The target is D-aminoacyl-tRNA deacylase from Streptococcus agalactiae serotype III: MKIIIQRVNQASVSIEDDVVGSIEKGLVLLVGIAPEDTTEDIAYAVRKITSMRIFSDDEGKMNLSIQDIKGSVLSISQFTLFADTKKGNRPAFTGAADPVKANQFYDIFNQELANHVSVETGQFGADMQVSLINDGPVTIVLDTKNK

We begin with an 81-residue minibinder: GEQRVTLDTPDVRVEARRTDDGLLIVKVRFGDGPIITRTYPVSDVDVIFDVEPPVGDKTYSVFVLLDQESRTLIIQLNKKN

Structure prediction before any mutation:
Amino acid sequence: MKIIIQRVNQASVSIEDDVVGSIEKGLVLLVGIAPEDTTEDIAYAVRKITSMRIFSDDEGKMNLSIQDIKGSVLSISQFTLFADTKKGNRPAFTGAADPVKANQFYDIFNQELANHVSVETGQFGADMQVSLINDGPVTIVLDTKNK
Amino acid sequence: GEQRVTLDTPDVRVEARRTDDGLLIVKVRFGDGPIITRTYPVSDVDVIFDVEPPVGDKTYSVFVLLDQESRTLIIQLNKKN
């Protein structure tokens, strides 16, 4: 499971010009599901995302988690996190799970994450438009296969 | 189909538009100032450029990602300094 995590002051996602998810301060997640992913990968990702101290306290030190600041998550499904460009300029997405598993595990991930923080989502497989204002920036790449 | 995303703040408005004929058009406007337009082919899946307001010393970085597989268009705005 691979996730790009971006700290934001605000973000939104739209489908057919309708906003379907919107957050203030928190995290945007670009979530990719691999074929070999299990519920253990999901549990690890949820624990790391909810507990990592990447928000500033009153002294300006990154001592606070998203839970401490009562922040929100905007979760977006992505396939390009598994792009393979070894042969020429045409990417191959052979490292991503099939759409059925990817959708199912993405839904489980969002449900488990929602037990801890406010979660807004796009729609799996939809054409999406995402806007965000970086806070920092702070970008974390989480790979559950490289703990 | 055509996609459009707008990011609007008190200081700056950014619009990115993916056209049916294979262009990515990015427009930036500071307040009531002139529109800055950048045009790329959609084969440029990741574009980044800096813009400066006509007045002031701040630089903004605009990043636009087009993920063709998920058909997702993303705008990111960073205030530099």
């Amino acid at each position: 499971m691979k996730i790009i995590i971006q700290r934001v002051n605000q973000a939104s996602v739209s489908i057919e010009d309708d906003v379907v998810g919107s957050i203030e301060k928190g995290l945007v997640l670009l979530v990719g599901i691999a074929p070999e992913d299990t519920t253990e990968d999901i549990a690890y990702a949820v624990r790391k995302i909810t507990s990592m101290r990447i928000f500033s306290d009153d002294e300006g030190k990154m001592n606070l988690s998203i839970q401490d600041i009562k922040g929100s998550v905007l979760s977006i499904s992505q396939f390009t996190l598994f792009a393979d460009t070894k042969k020429g300029n045409r990417p191959a997405f052979t490292g991503a799970a099939d759409p059925v598993k990817a959708n199912q595990f993405y839904d489980i991930f969002n449900q488990e994450l929602a037990n801890h923080v406010s979660v807004e989502t796009g729609q799996f497989g939809a054409d999406m438009q995402v806007s965000l204002i970086n806070d920092g920036p702070v970008t974390i790449v989480l790979d559950t296969k490289n703990k | 189909g055509e996609q459009r995303v707008t990011l609007d703040t008190p200081d700056v408005r950014v619009e990115a538009r993916r056209t049916d004929d294979g262009l990515l058009i990015v427009k930036v406007r500071f307040g009531d100032g002139p529109i800055i337009t950048r045009t790329y082919p959609v084969s440029d899946v990741d574009v980044i450029f800096d813009v400066e307001p006509p007045v002031g010393d701040k630089t903004y970085s605009v990043f636009v990602l087009l993920d063709q597989e998920s058909r997702t268009l993303i705008i990111q705005l960073n205030k530099k300094n």

Binder residues 71–77 form a strand that pairs, backbone to backbone, with target Met128–Asn134. The preceding binder loop meets target Gln78 and Phe93. All structures and outcomes here are predictions, with no experimental measurements behind them. Mutations are always in the binder, and each step is judged against the parent sequence, the best design so far.

## Step 1: Positions 3 and 70

Is glutamine 3 to leucine, with serine 70 to aspartate, a gain or a loss for binding?

Prediction: Seemingly a large loss. Binder Gln3 only grazes the target, while Ser70 hydrogen-bonds to target Gln78. The variant has no reliable pose, and this step alone cannot apportion blame.

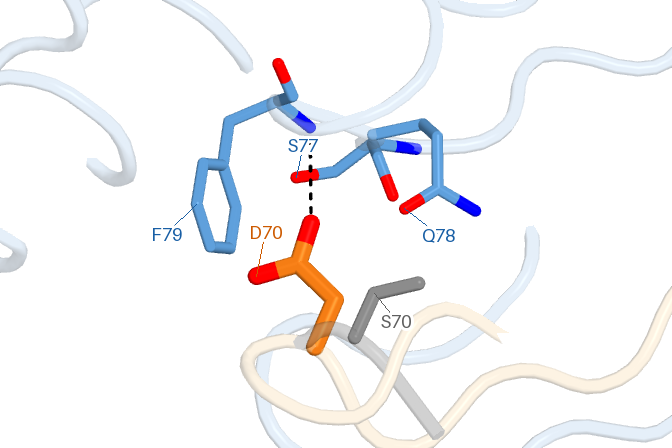
Serine 70 to aspartate beside target Gln78, with the old side chain gray, the new orange and target residues blue. Dashes in these pictures mark polar contacts in a single prediction; the text counts only contacts that most of the models share.

## Step 2: Positions 72 and 75

How does threonine 72 to leucine, with isoleucine 75 to valine, compare with the parent sequence?

Prediction: It outperforms the parent, and both mutations carry forward. Binder Thr72 rests on target Met128; Leu72 also reaches target Ile76 and Gln78. Binder Val75 keeps the same backbone bonds. Fuller hydrophobic packing plausibly helps, though neither mutation is tested alone.

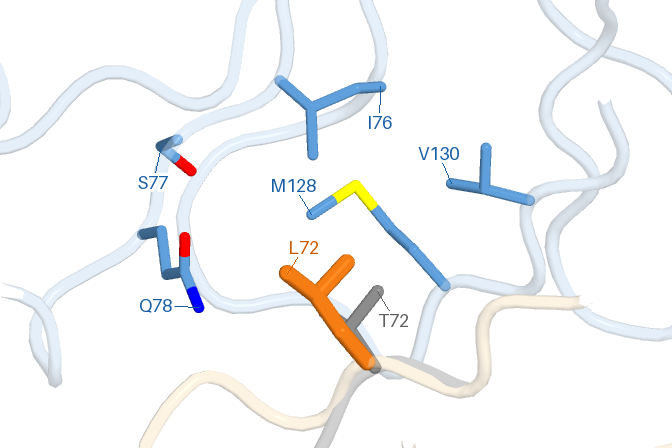
Threonine 72 to leucine among target Ile76, Gln78 and Met128.

## Step 3: Positions 3, 72 and 75

With glutamine 3 to arginine, leucine 72 to threonine and valine 75 to isoleucine, do we keep, gain or lose binding?

Prediction: Likely to lose it. No dependable pose emerges. This undoes step 2 and replaces binder Gln3, which now hydrogen-bonds to target Met128's backbone.

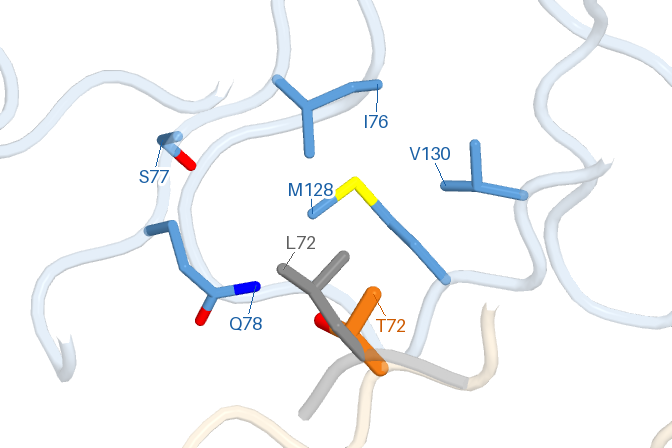
Leucine 72 to threonine near target Ile76 and Met128.

## Step 4: Position 3

Does glutamine 3 to leucine alone push affinity up or down?

Prediction: Neither direction, it seems, so the parent stays. Binder Leu3 loses that hydrogen bond and merely brushes target Gln129. The bond looks dispensable, which implicates binder Asp70 in step 1.

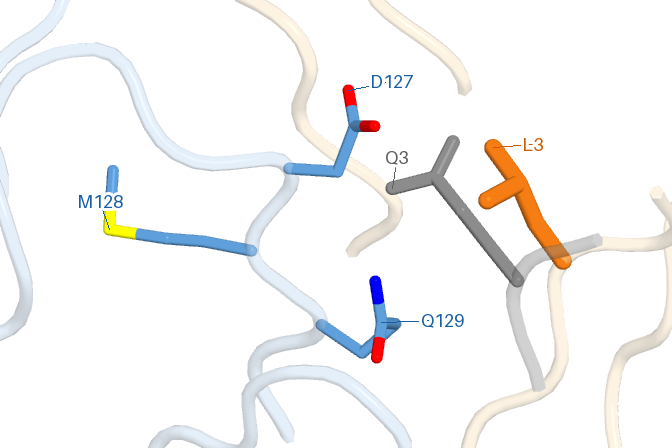
Glutamine 3 to leucine beside target Asp127–Gln129.

## Step 5: Positions 70, 72 and 76

Would serine 70 to glutamine, leucine 72 to asparagine and glutamine 76 to asparagine leave binding unaffected?

Prediction: No, binding would drop. New hydrogen bonds reach target Ser77, Gln78 and Asn134, but packing against target Ile76 disappears, as does binder Arg71's backbone bond to target Met128. The polar gains apparently fail to compensate.

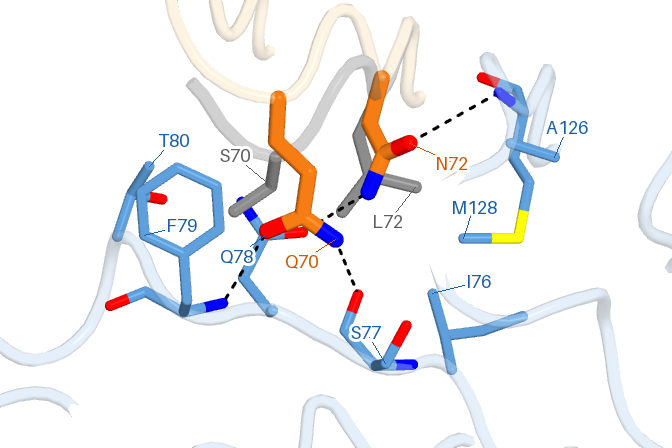
Serine 70 to glutamine and leucine 72 to asparagine near target Gln78 and Met128.

## Step 6: Position 73

In your view, is leucine 73 to aspartate a gain or a loss?

Prediction: Seemingly a heavy loss. Binder Leu73 pairs through its backbone with target Met128 and Val130; with aspartate, placement becomes uncertain. Charged and poor at forming strands, aspartate may disrupt that pairing.

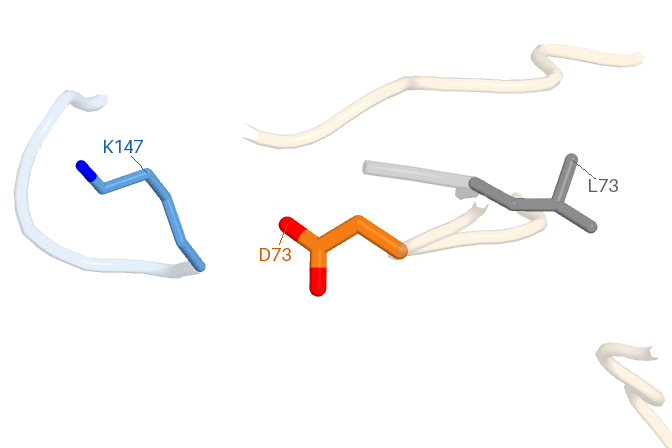
Leucine 73 to aspartate, with the old binder overlaid on the new pose, near target Lys147.

## Step 7: Position 70

How does serine 70 to isoleucine measure up against the parent sequence?

Prediction: It falls far short. Binder Ser70 touches target Gln78 and hydrogen-bonds to target Phe79's backbone. Isoleucine is branched and lacks a hydroxyl, which may explain why no convincing pose remains.

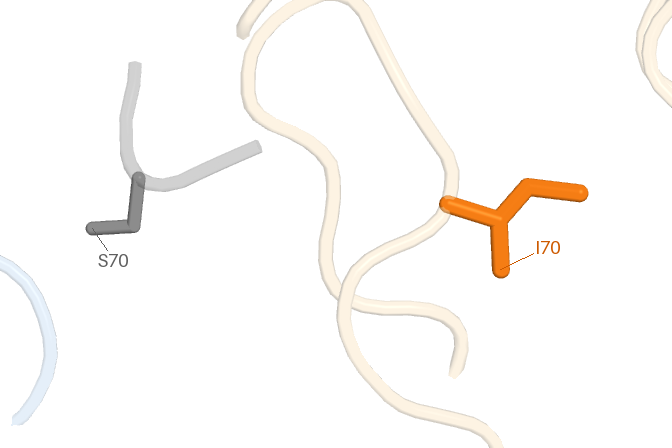
Serine 70 to isoleucine, with the old binder overlaid on the new pose and no target residue nearby.

## Step 8: Positions 3, 65 and 73

Should glutamine 3 to asparagine, leucine 65 to tyrosine and leucine 73 to asparagine keep, gain or lose binding?

Prediction: Likely to lose a great deal. The pose is unreliable. Binder Leu65 only skims target Gln78 and Gln3 seems replaceable, so step 6 makes position 73 the leading, unproven suspect.

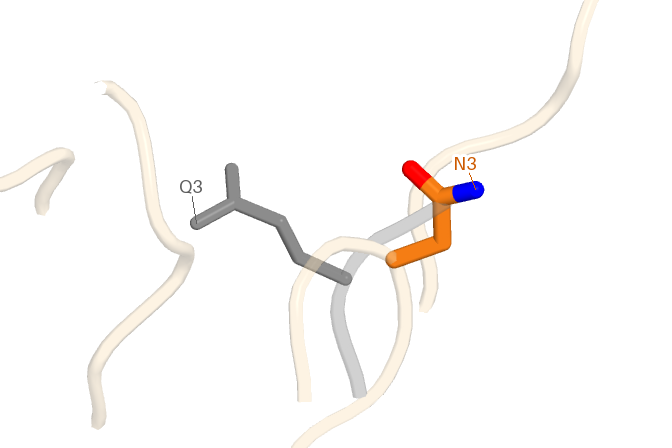
Glutamine 3 to asparagine, with the old binder overlaid on the new pose and no target residue nearby.

## Step 9: Position 75

Does valine 75 to phenylalanine send affinity up or down?

Prediction: Sharply down. Binder Val75 makes backbone bonds with target Val130 and Leu132, whereas the variant cannot be placed with confidence. Valine and isoleucine both fit here, so the ring is probably too bulky.

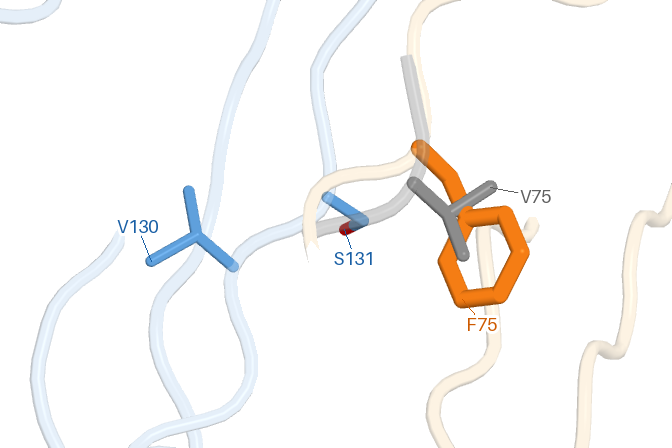
Valine 75 to phenylalanine beside target Val130 and Ser131.

## Step 10: Position 71

Is it true that arginine 71 to glutamate leaves binding unaffected?

Prediction: No, binding would drop steeply. Binder Arg71 forms a salt bridge with target Asp127. Glutamate presumably turns attraction into repulsion, and no trustworthy pose survives.

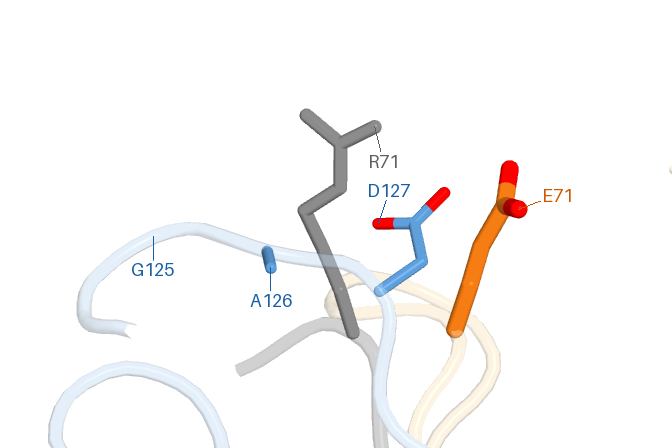
Arginine 71 to glutamate near target Gly125–Asp127.

## Step 11: Positions 69 and 71

Would you call glutamate 69 to serine, with arginine 71 to leucine, a gain or a loss?

Prediction: Seemingly a loss. Binder Leu71 keeps the backbone pairing but loses the salt bridge, Ser69 leaves target Thr80 and Phe93, and the binder shifts. Either mutation could contribute.

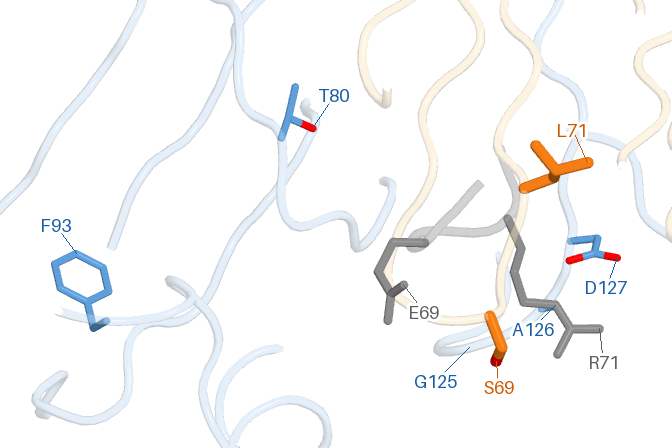
Arginine 71 to leucine and glutamate 69 to serine, with target Phe93 and Asp127.

## Step 12: Positions 4, 5 and 75

How do arginine 4 to histidine, valine 5 to aspartate and valine 75 to isoleucine together compare with the parent sequence?

Prediction: They fall far short, with no secure pose. Binder Arg4 makes only glancing contact, and Ile75 fits the starting design. Suspicion falls on the charge replacing binder Val5, which lies against target Gln129 and Ser131.

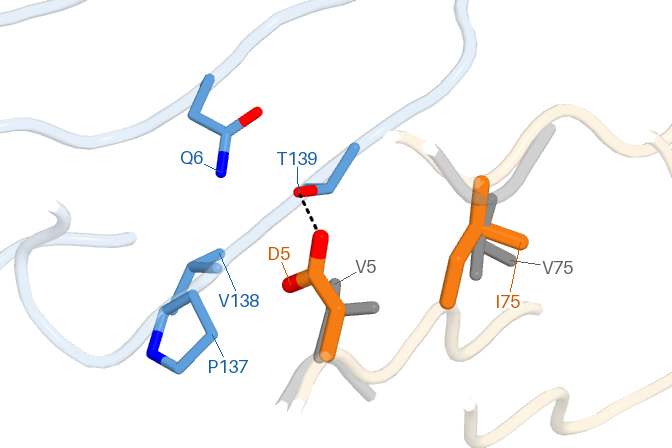
Valine 5 to aspartate and valine 75 to isoleucine, with the old binder overlaid on the new pose, near target Gln6 and Pro137–Thr139.

## Step 13: Position 45

Do you expect valine 45 to tyrosine to keep, gain or lose binding?

Prediction: Likely to gain slightly, and the mutation carries forward. Binder Val45 has no lasting target contact; the longer tyrosine reaches from its loop to target Asn89, perhaps usefully widening the interface.

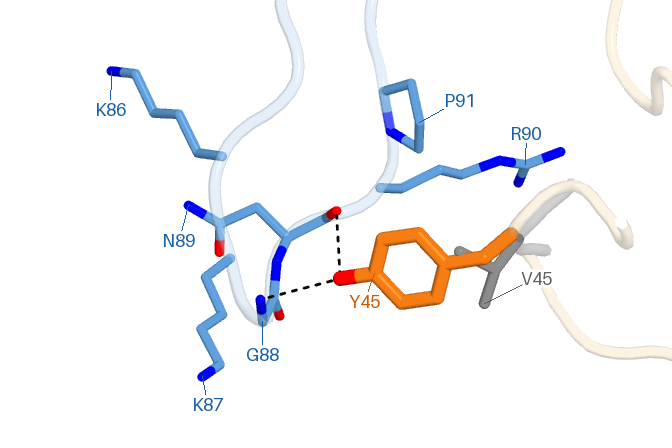
Valine 45 to tyrosine beside target Lys86–Pro91.

## Step 14: Positions 45 and 70

Which way does tyrosine 45 to valine, with serine 70 to glutamate, push affinity?

Prediction: Far down, leaving the pose undetermined. Reverting binder position 45 should cost little, so Glu70 likely does the damage. Like aspartate, it would bring negative charge to serine's spot beside target Phe79's backbone.

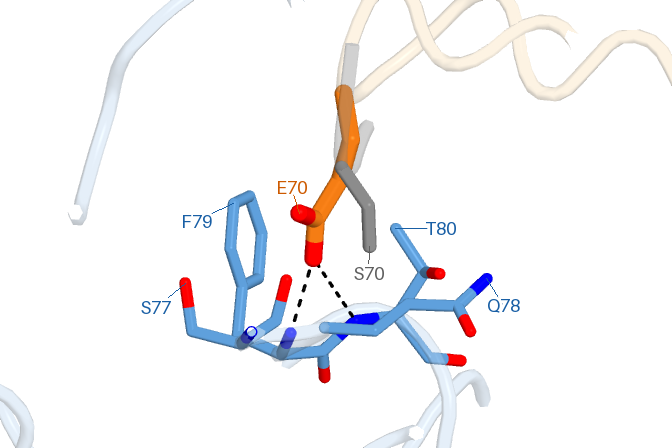
Serine 70 to glutamate near target Ser77–Thr80.

## Step 15: Positions 69 and 76

Would glutamate 69 to leucine, with glutamine 76 to phenylalanine, leave binding unchanged?

Prediction: No, it would drop greatly, and no credible pose appears. In the parent, binder Glu69 touches target Phe93, and binder Gln76 hydrogen-bonds to target Gln6, something a phenylalanine side chain cannot do.

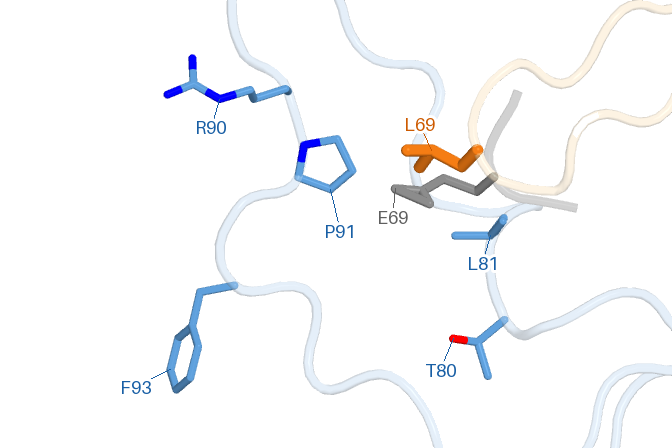
Glutamate 69 to leucine near target Thr80 and Phe93.

## Step 16: Positions 47, 48 and 69

Are valine 47 to proline, isoleucine 48 to alanine and glutamate 69 to leucine together a gain or a loss?

Prediction: Seemingly a gain, and all three carry forward. Binder Leu69 keeps the contact with target Phe93, perhaps suiting its ring better than a charge does. Binder positions 47 and 48 have no steady target contact before or after, so credit stays unassigned. Binder Phe76 now looks responsible for step 15.

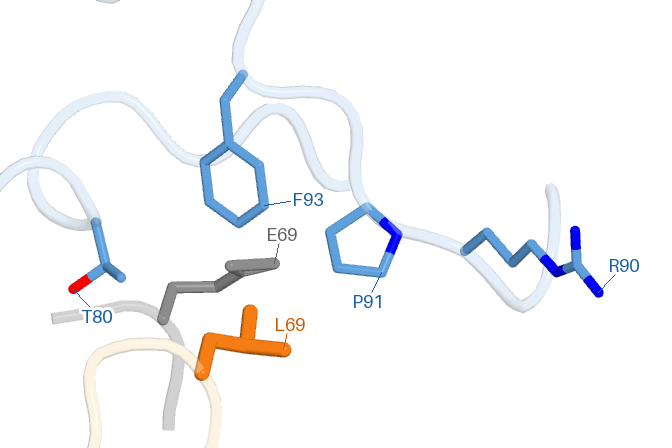
Glutamate 69 to leucine among target Thr80, Pro91 and Phe93.

## Step 17: Position 18

How does arginine 18 to leucine compare with the parent sequence?

Prediction: It outperforms the parent and is kept. Neither side chain, on the binder's second strand, steadily touches the target. Contacts elsewhere rearrange, but they do not clearly explain the gain.

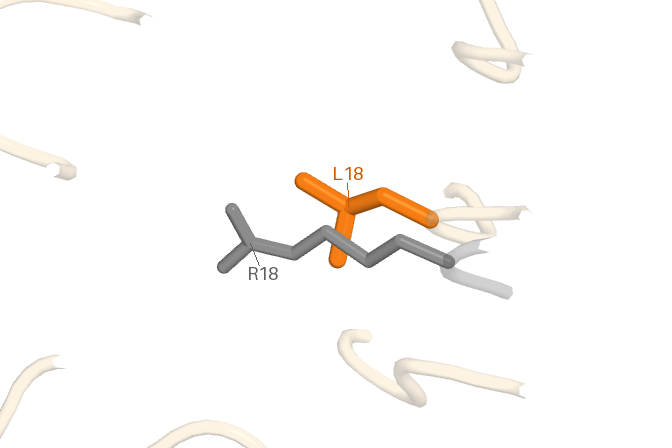
Arginine 18 to leucine, with no target residue close enough to draw.

## What the target wants

The best design, predicted to be far better than the start, carries Leu18, Tyr45, Pro47, Ala48, Leu69, Leu72 and Val75: GEQRVTLDTPDVRVEARLTDDGLLIVKVRFGDGPIITRTYPVSDYDPAFDVEPPVGDKTYSVFVLLDQLSRLLIVQLNKKN

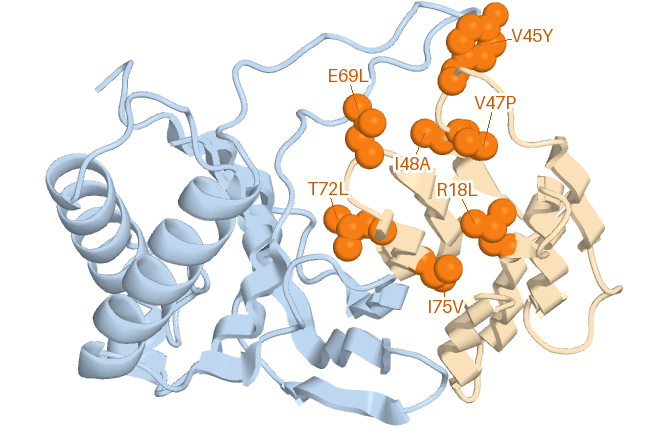
The final complex, with the target pale blue, the binder pale orange and changed side chains as orange spheres.

The predictions favor a binder strand paired along target Met128–Asn134. On that strand they favor arginine at 71 facing target Asp127, hydrophobic side chains at 72–74, compact valine at 75, and glutamine at 76 reaching target Gln6. Around it, they favor small, polar serine at binder position 70 and valine at 5, accept leucine at 69, and slightly reward tyrosine at 45.

They disfavor acids at binder positions 70, 71 and 73, isoleucine at 70 and phenylalanine at 75. Less certainly, because these come with other mutations, they also disfavor aspartate at 5 and phenylalanine at 76.